# Side-chain requirements of a minibinder against an archaeal cofactor biosynthesis protein

A surface that sets nonpolar side chains beside a run of carboxylates poses a double chemical problem: a binder must cover the former without stripping water from the latter and leaving them unpaired. The site considered here has this character. It belongs to an archaeal dinitrogenase iron-molybdenum cofactor biosynthesis domain-containing protein.

Target sequence: MKVAIPCNKEKMLVPLDQAELIVLYNDEDKSIVENENPGYGSKEATMSMVLREAPDVIAVKEGVMCPGSYMMSQGSIKYALVKSDSASDIIANKEYEDAKEELAEEIFAEND

Starting minibinder, 65 residues: SEEFSEEEEELFEEIFKFFAERGDVEALEFMRRILRLLREGKGEKARRKFRILLKYYRERKKELQ

Folding the sequences together gives this model.
Amino acid sequence: MKVAIPCNKEKMLVPLDQAELIVLYNDEDKSIVENENPGYGSKEATMSMVLREAPDVIAVKEGVMCPGSYMMSQGSIKYALVKSDSASDIIANKEYEDAKEELAEEIFAEND
Amino acid sequence: SEEFSEEEEELFEEIFKFFAERGDVEALEFMRRILRLLREGKGEKARRKFRILLKYYRERKKELQ
């Protein structure tokens, strides 16, 4: 299982447009790779970078994704609604294992 | 209900025309999945997806202003 965690420089889960890094965790070999995110500043550009890595799961919370980033990822990835803030805690607590094919609309921020 | 109301159908058609005119292939495919769910009798699931589509539509319309 390959897990993507969009992170800031402190390795904390952040909204896709604020992710300076994409942390990639492989549960089969326990490897962690921290890639710089060329899509920084855009939720859809960041999701494009995530999808290029072909993860099985992305870790998210309310406000991490926008409807556009969700629509472009549908059918390609599952979504784990995590409780912890840091990539290390998300991995340590195995929060990526409770992944779903769909998210409820409430996970998105209100329209601006 | 397992079927869209007349109002929901009218809104769905408005959204379809909007994305068709713009060539938004991903939005159109998402809309096709909603219609598939309706045909399968999964109206509650179709409506949940429709609400997400509506948020996306409102975002895109706002960007044109």
């Amino acid at each position: 299982m390959k897990v993507a965690i969009p992170c800031n420089k402190e390795k904390m889960l952040v909204p896709l447009d604020q992710a300076e890094l994409i942390v990639l965790y492989n549960d089969e070999d326990k490897s962690i790779v921290e890639n710089e995110n060329p899509g920084y500043g855009s939720k859809e550009a960041t999701m494009s970078m995530v999808l290029r890595e072909a993860p099985d799961v992305i870790a998210v919370k309310e406000g991490v994704m926008c409807p556009g980033s969700y629509m472009m990822s549908q059918g390609s990835i599952k979504y784990a609604l995590v409780k912890s803030d840091s990539a290390s805690d998300i991995i340590a607590n195995k929060e990526y294992e409770d992944a779903k094919e769909e998210l409820a609309e409430e996970i998105f921020a209100e329209n601006d | 209900s397992e079927e869209f109301s007349e109002e929901e159908e009218e809104l769905f058609e408005e959204i379809f025309k909007f994305f068709a005119e713009r060539g938004d292939v991903e939005a159109l495919e998402f809309m096709r999945r909603i219609l598939r769910l309706l045909r399968e009798g999964k109206g509650e699931k179709a409506r949940r997806k429709f609400r997400i589509l509506l948020k996306y539509y409102r975002e895109r319309k706002k960007e044109l202003q």

On the target, P67, G68, Y70, M71 and M72 form a largely nonpolar helical patch, followed by Q74 in a loop. Negative charge comes from its E44 and its C-terminal stretch, where F108 lies among E102, E105, E106, E110 and D112.

All structures and effects on binding described here are computed predictions, not measurements. Each mutant is built on the running best, initially the starting binder, and is compared with it.

## A27V+K55S+Y56L

In binder helix 2, A27 grazes target M71. In helix 3, K55 rests on target P67 and E105, and Y56 covers P67, G68 and M71. Introducing A27V+K55S+Y56L lowers the predicted affinity, and the starting design is kept. No reliable bound arrangement emerges, so lost coverage around target P67 is only a possible cause.

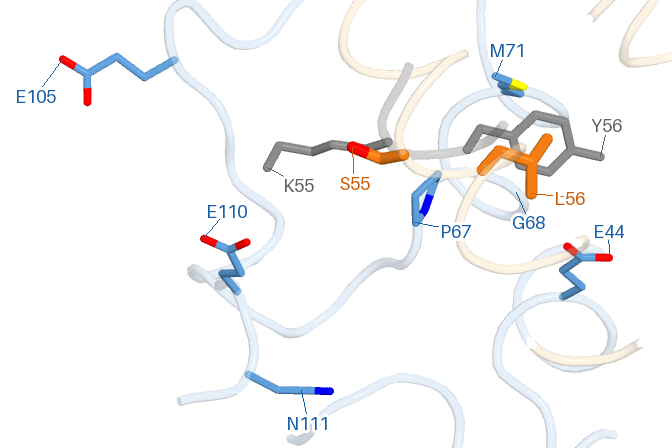
Y56L and K55S near target P67, G68, M71 and E105, with old side chains in gray, new ones in orange and target residues in blue. These views use one predicted model apiece and draw its polar contacts as dashes; only those that persist from model to model count as bonds in the text.

## R48P+I52F+Y56F

These mutations all fall in binder helix 3, where R48 brushes target E105, I52 sits against Y70, E105 and F108, and Y56 covers the helical patch. Owing to R48P+I52F+Y56F, the modelled complex weakens, and the mutant is set aside. Its placement is uncertain. Proline may disturb the helix, but its effect cannot be separated from those of the phenylalanines.

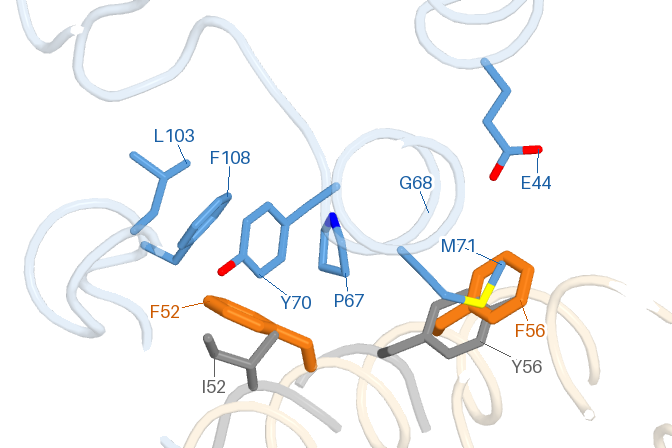
I52F and Y56F beside target P67, Y70, M71 and F108.

## A27M+I52L+K55N

This mutant lengthens binder A27 beside target M71, moves the branch of I52 against target Y70 and F108, and shortens K55 over target P67 and E105. In its presence, predicted binding appears diminished, so the starting design stands. The binder again lacks a dependable position, leaving no contacts from which to read a cause.

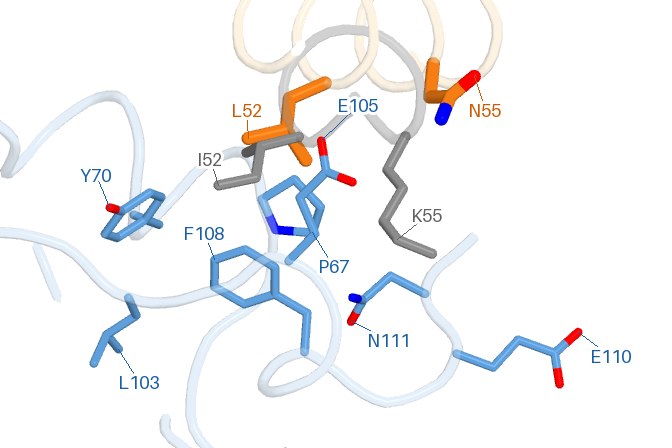
I52L and K55N beside target P67, Y70, E105 and F108.

## F30W

F30, in binder helix 2, lies against target M71 and Q74. If F30W is engineered into the binder, the target is expected to find it a tighter partner, and this mutant becomes the running best.

Tryptophan keeps the same neighbours, while binder I52 now reaches target M71. The hydrogen bond from binder K49 to target Q74 is lost, as is the contact of binder Y56 with target P67. The broader indole ring probably improves packing around the methionine enough to outweigh these losses.

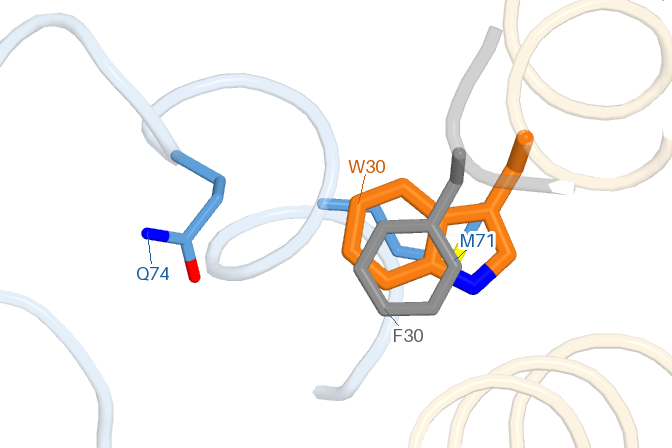
F30W with target M71 and Q74.

## E26I+Y56H

Binder E26, in helix 2, only skims target M72, while Y56 covers target G68 and M71. The E26I+Y56H mutant is predicted to associate more readily than the running best, and both mutations are carried forward.

I26 now lies against target M71 and M72, and H56 retains the tyrosine's partners. Exchanging a carboxylate for hydrocarbon beside methionines is a plausible source of the gain, although the histidine may also contribute.

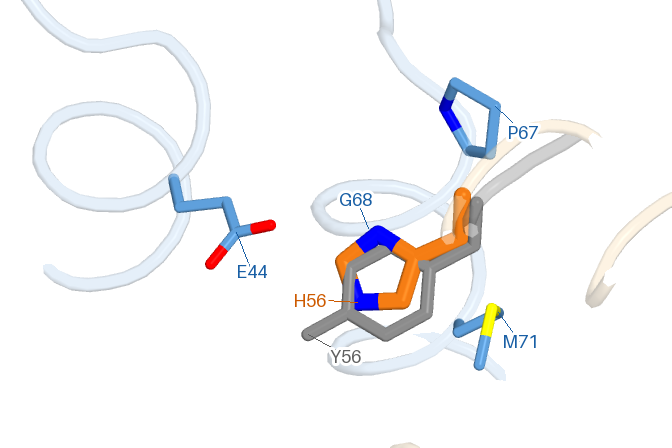
Y56H among target E44, P67, G68 and M71.

## I52F

Binder I52 now nestles among target Y70, M71 and F108. Introducing I52F alone lowers the computed affinity, so isoleucine stays. The ring keeps target Y70 and F108 and reaches A104 and E105, but gives up M71. This suggests that fit within the nonpolar cluster matters more here than side-chain size.

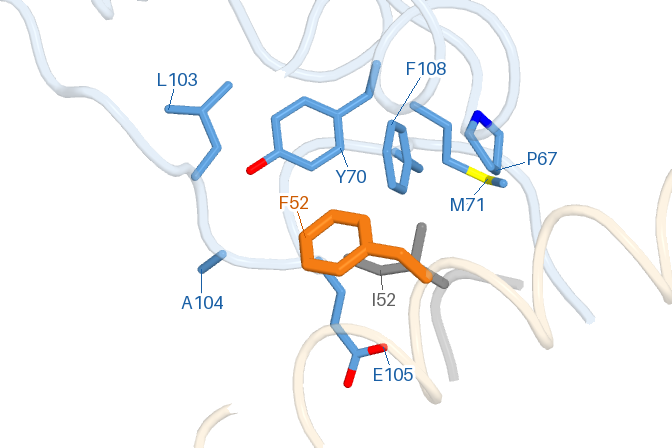
I52F with target Y70, M71, A104, E105 and F108.

## W30F+R60E+K62R

Binder W30 contacts target Y70, M71 and Q74. In helix 3, R60 forms a salt bridge with target E44, and K62 lightly touches target D112. With W30F+R60E+K62R, the predicted complex weakens, and none of the mutations is kept.

F30 holds only target M71, which binder I52 no longer reaches, and E60 puts a negative charge beside target E44. Poorer packing and repulsion probably both count, even though binder K49 regains its links to target Q74 and E102.

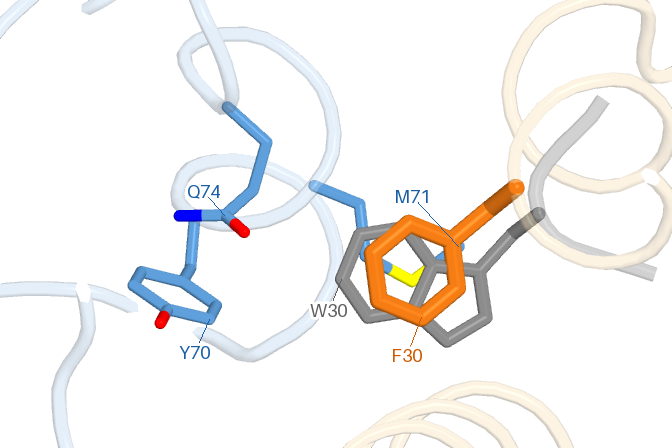
W30F against target Y70, M71 and Q74.

## L53Y+K55I+H56F

Along binder helix 3, L53 grazes target M71, K55 lies on P67 and F108, and H56 meets G68 and M71. In the presence of L53Y+K55I+H56F, modelled binding appears greatly diminished, and the running best is unchanged. No trustworthy complex is obtained. Larger rings may crowd target M71, but there are no contacts to confirm this.

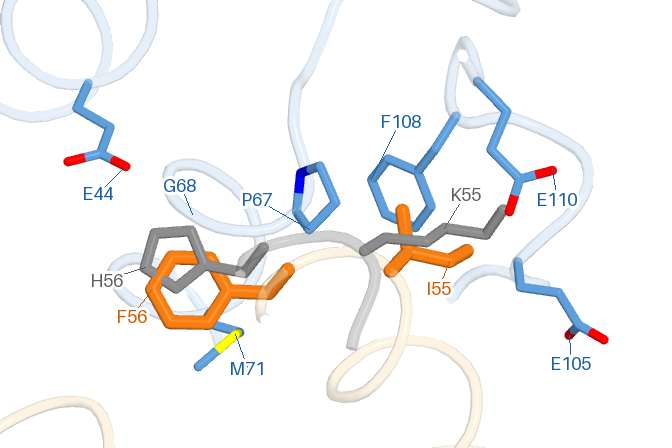
H56F and K55I near target P67, G68, M71 and F108.

## R60K

Binder R60 pairs with target E44, and R60K preserves its charge. With this mutation, the target is predicted to find the binder a tighter partner, so lysine is adopted. The salt bridge persists, and another appears between binder K55 and target E110. The smaller cationic group may let helix 3 settle more favorably against the acidic stretch.

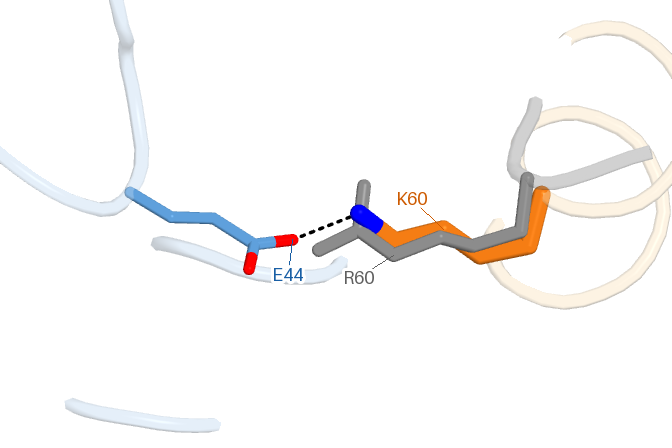
R60K with target E44.

## I15A+L54V+E59I

Binder I15, in helix 1, and L54, in helix 3, make no lasting contact with the target, whereas E59 rests on target P67. The I15A+L54V+E59I mutant is computed to associate more readily and becomes the running best.

A15 and V54 remain off the interface, I59 stays on the proline, and the bridge from binder K55 to target E110 disappears. Isoleucine plausibly suits the proline ring better and removes a charge near an acidic surface, but its share of the gain is not isolated.

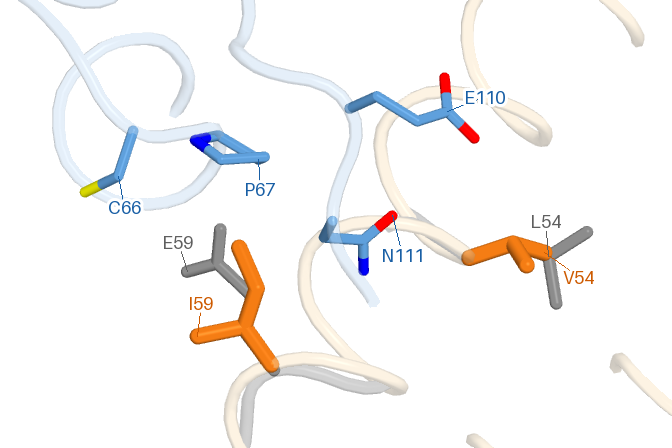
E59I and L54V with target C66, P67, E110 and N111.

## I52M+K62Y

Binder I52 touches target Y70, M71, E105 and F108, while K62 has no stable partner. Introducing I52M+K62Y sharply lowers the predicted affinity, and the pair is dropped.

M52 contacts target P67, Y70 and F108 but not M71, and Y62 remains unengaged. Binder W30 loses target Y70 and K55 loses E105, although binder R48 gains a bridge to target E102. As with phenylalanine at position 52, leaving M71 may be costly, though Y62 could share responsibility.

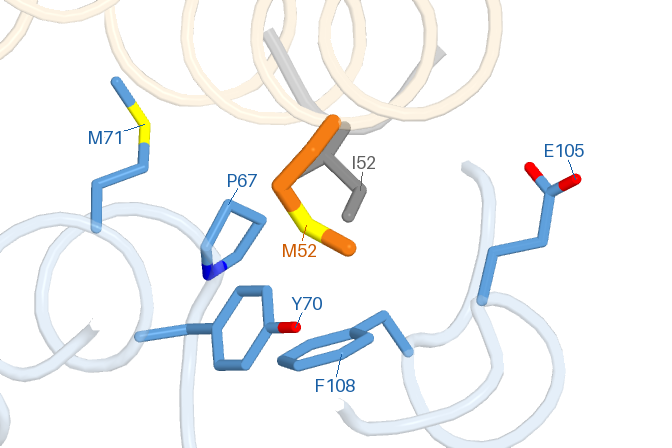
I52M among target P67, Y70, M71, E105 and F108.

## H56M+R58T

Binder H56 covers target G68 and M71, and nearby R58 makes no persistent contact. Owing to H56M+R58T, the modelled complex weakens markedly, and neither mutation is retained. M56 touches only target M71, and T58 stays free. So small a change in contacts does not explain so large a loss; histidine's shape may matter, as may threonine's low helix propensity.

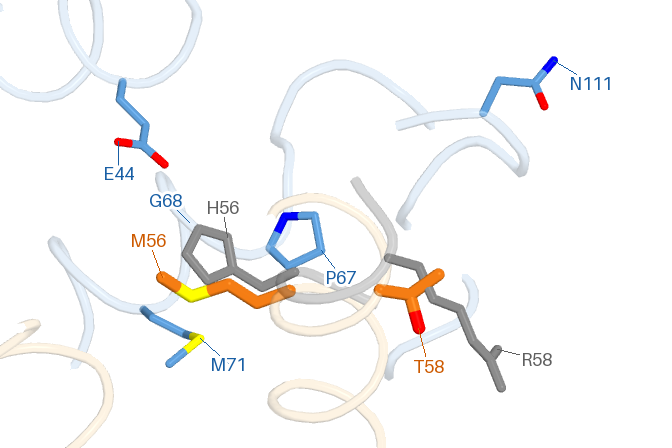
H56M and R58T with target P67, G68 and M71.

## A27P+R51E+L53I

Binder A27 and L53 each lie at the fringe of target M71, and R51 both rests on target E105 and forms a salt bridge with it. In the presence of A27P+R51E+L53I, predicted binding appears enhanced, and the whole set is carried forward.

P27 and I53 now press against target M71. E51 still touches target E105 despite their like charges, but binder K55 takes over the salt bridge and hydrogen-bonds to that glutamate's backbone. Binder R48 also pairs with target E102, while H56 leaves target G68. Closer enclosure of the methionine and the rearranged ion pairs probably offset the repulsion; E51 itself need not be beneficial.

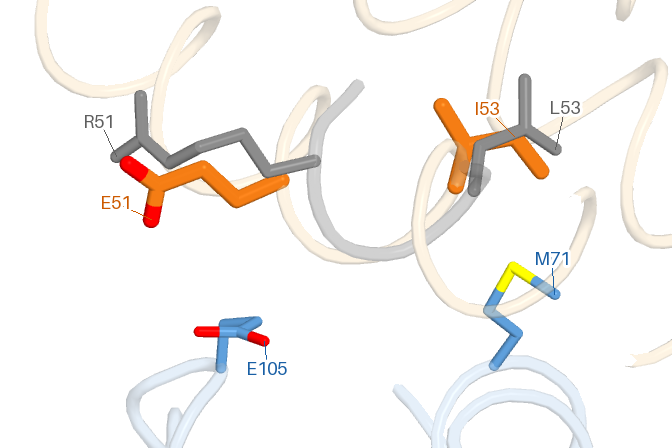
R51E and L53I with target M71 and E105.

## W30M

Binder W30 spans target Y70, M71 and Q74. If W30M is introduced, the target is expected to find the binder a far looser partner, so tryptophan remains. This mutation alone leaves the binding mode unresolved. Together with the earlier comparison to phenylalanine, it suggests that the position needs a broad, rigid ring rather than mere hydrophobicity.

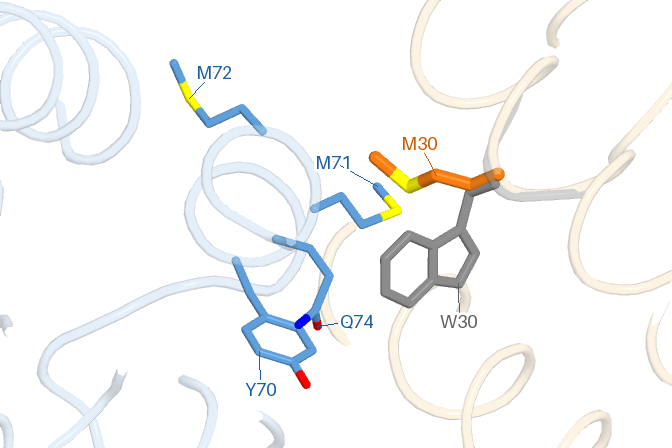
W30M, laid onto the earlier design's pose, with target Y70, M71, M72 and Q74.

## M31A

M31 follows the tryptophan in binder helix 2 and has no consistent contact with the target. The M31A mutant is predicted to associate far less readily than the running best and is discarded.

Alanine is likewise out of contact, yet helix 3 responds: I59 loses target N111, K60 and E63 part from target D112, and H56 regains target G68. The methionine may support the binder's own helix packing, an indirect role that the interface contacts cannot establish.

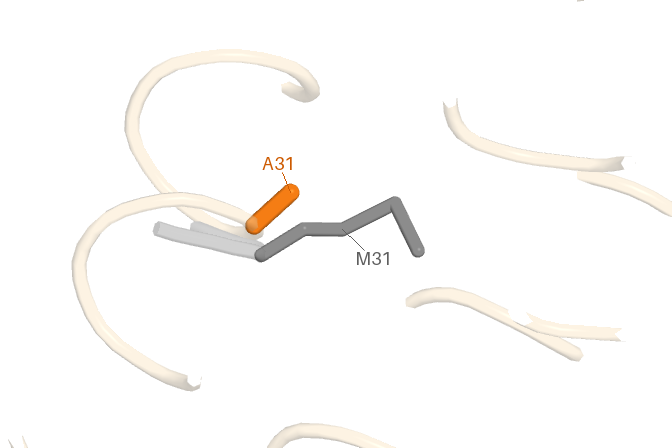
M31A, with no target residue close enough to be drawn.

## I26R+W30Y+K60A

Binder I26 and W30 flank target M71, and K60 bridges target E44 and D112. Introducing I26R+W30Y+K60A greatly lowers the computed affinity, leaving the running best in place. The mutant cannot be positioned with confidence. A charge beside the methionines, a smaller ring and the removal of a cation could each contribute.

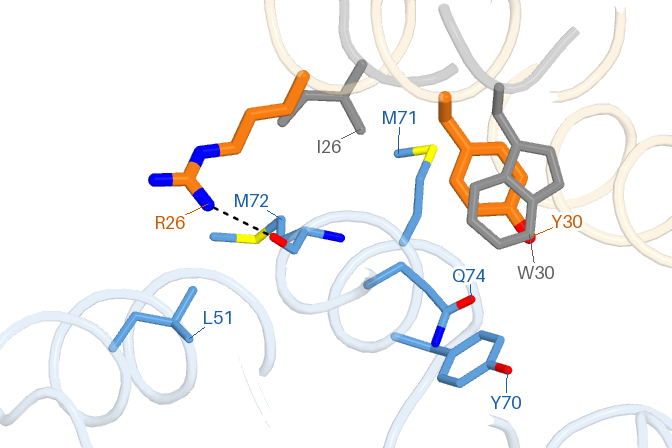
W30Y and I26R near target Y70, M71, M72 and Q74.

## W30F+I53L+K55R

Binder W30 and I53 both contact target M71. K55 lies along target P67, E105 and E110, pairs with E105, and hydrogen-bonds to the backbone of E105 and F108. With W30F+I53L+K55R, the predicted complex weakens severely, and the mutations are rejected.

Although each exchange is conservative, no credible bound geometry remains. Losing the indole probably accounts for part of the effect, with the other contributions unresolved.

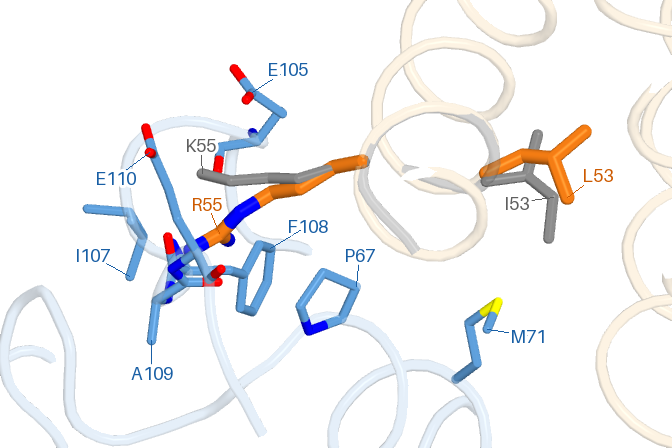
K55R and I53L, laid onto the earlier design's pose, with target P67, M71, E105, F108 and E110.

## R33L+R48H+E51R

R33, in binder helix 2, has no regular target partner, R48 pairs with target E102, and E51 abuts target E105. In the presence of R33L+R48H+E51R, modelled binding appears diminished, and the running best stands.

L33 stays off the interface, H48 touches target A104 and hydrogen-bonds to the L103 backbone, and R51 restores its bridge to target E105. However, the E102 pairing is gone, binder K55 loses its backbone hydrogen bonds, and I59 leaves target E110. These losses may outweigh the relief of repulsion.

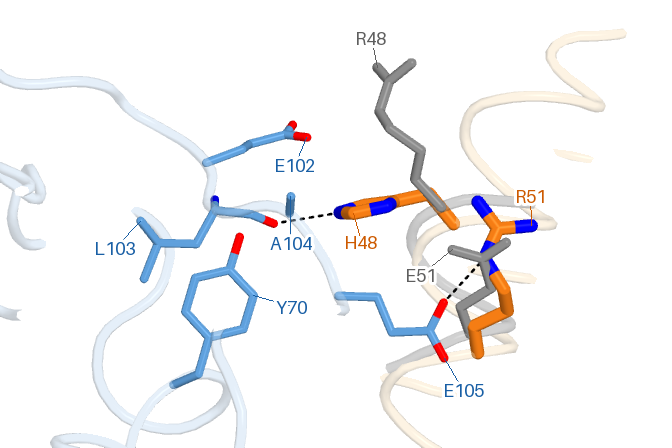
R48H and E51R with target E102, L103, A104 and E105.

## The resulting design

The best design overall is the one obtained with A27P+R51E+L53I. It carries I15A+E26I+A27P+F30W+R51E+L53I+L54V+Y56H+E59I+R60K, has a confidently modelled interface, and is predicted to bind far better than the starting design.

Final sequence: SEEFSEEEEELFEEAFKFFAERGDVIPLEWMRRILRLLREGKGEKARRKFEIIVKHYRIKKKELQ

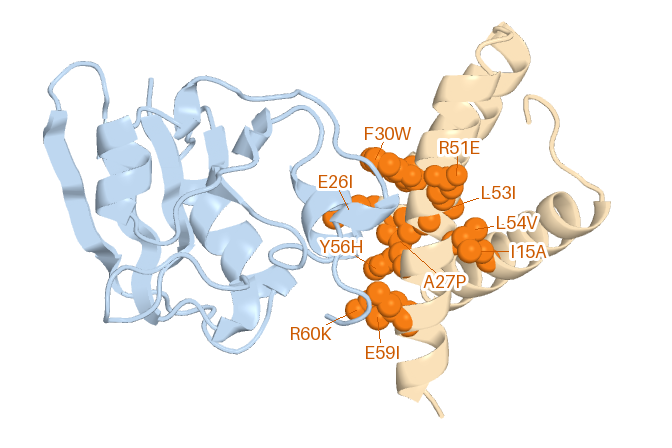
The whole final complex, with the target in pale blue, the binder in pale orange and side chains that differ from the start as orange spheres.

## What the target asks of a binder

The predictions favor a close nonpolar enclosure of target M71. The firmest evidence, from single mutations, supports tryptophan at binder position 30 and isoleucine over phenylalanine at 52. Binder I26, P27, I53 and H56 complete the enclosure, and I59 covers target P67, although each of these is supported only in combination with other mutations.

Around this core, the predictions favor cations placed to meet the target's acids: binder R48 for E102, K55 for E105 and the nearby backbone, and lysine rather than arginine at 60 for E44, with D112 also in reach. The network seems to matter more than any one pair, since binder E51 is tolerated beside a like charge.

The predictions disfavor smaller side chains at binder position 30, replacements at 52 that abandon target M71, and mutants that replace K55 or remove the positive charge at 60, although those last changes never occur alone. They also favor keeping binder M31, which matters greatly despite making no steady contact with the target.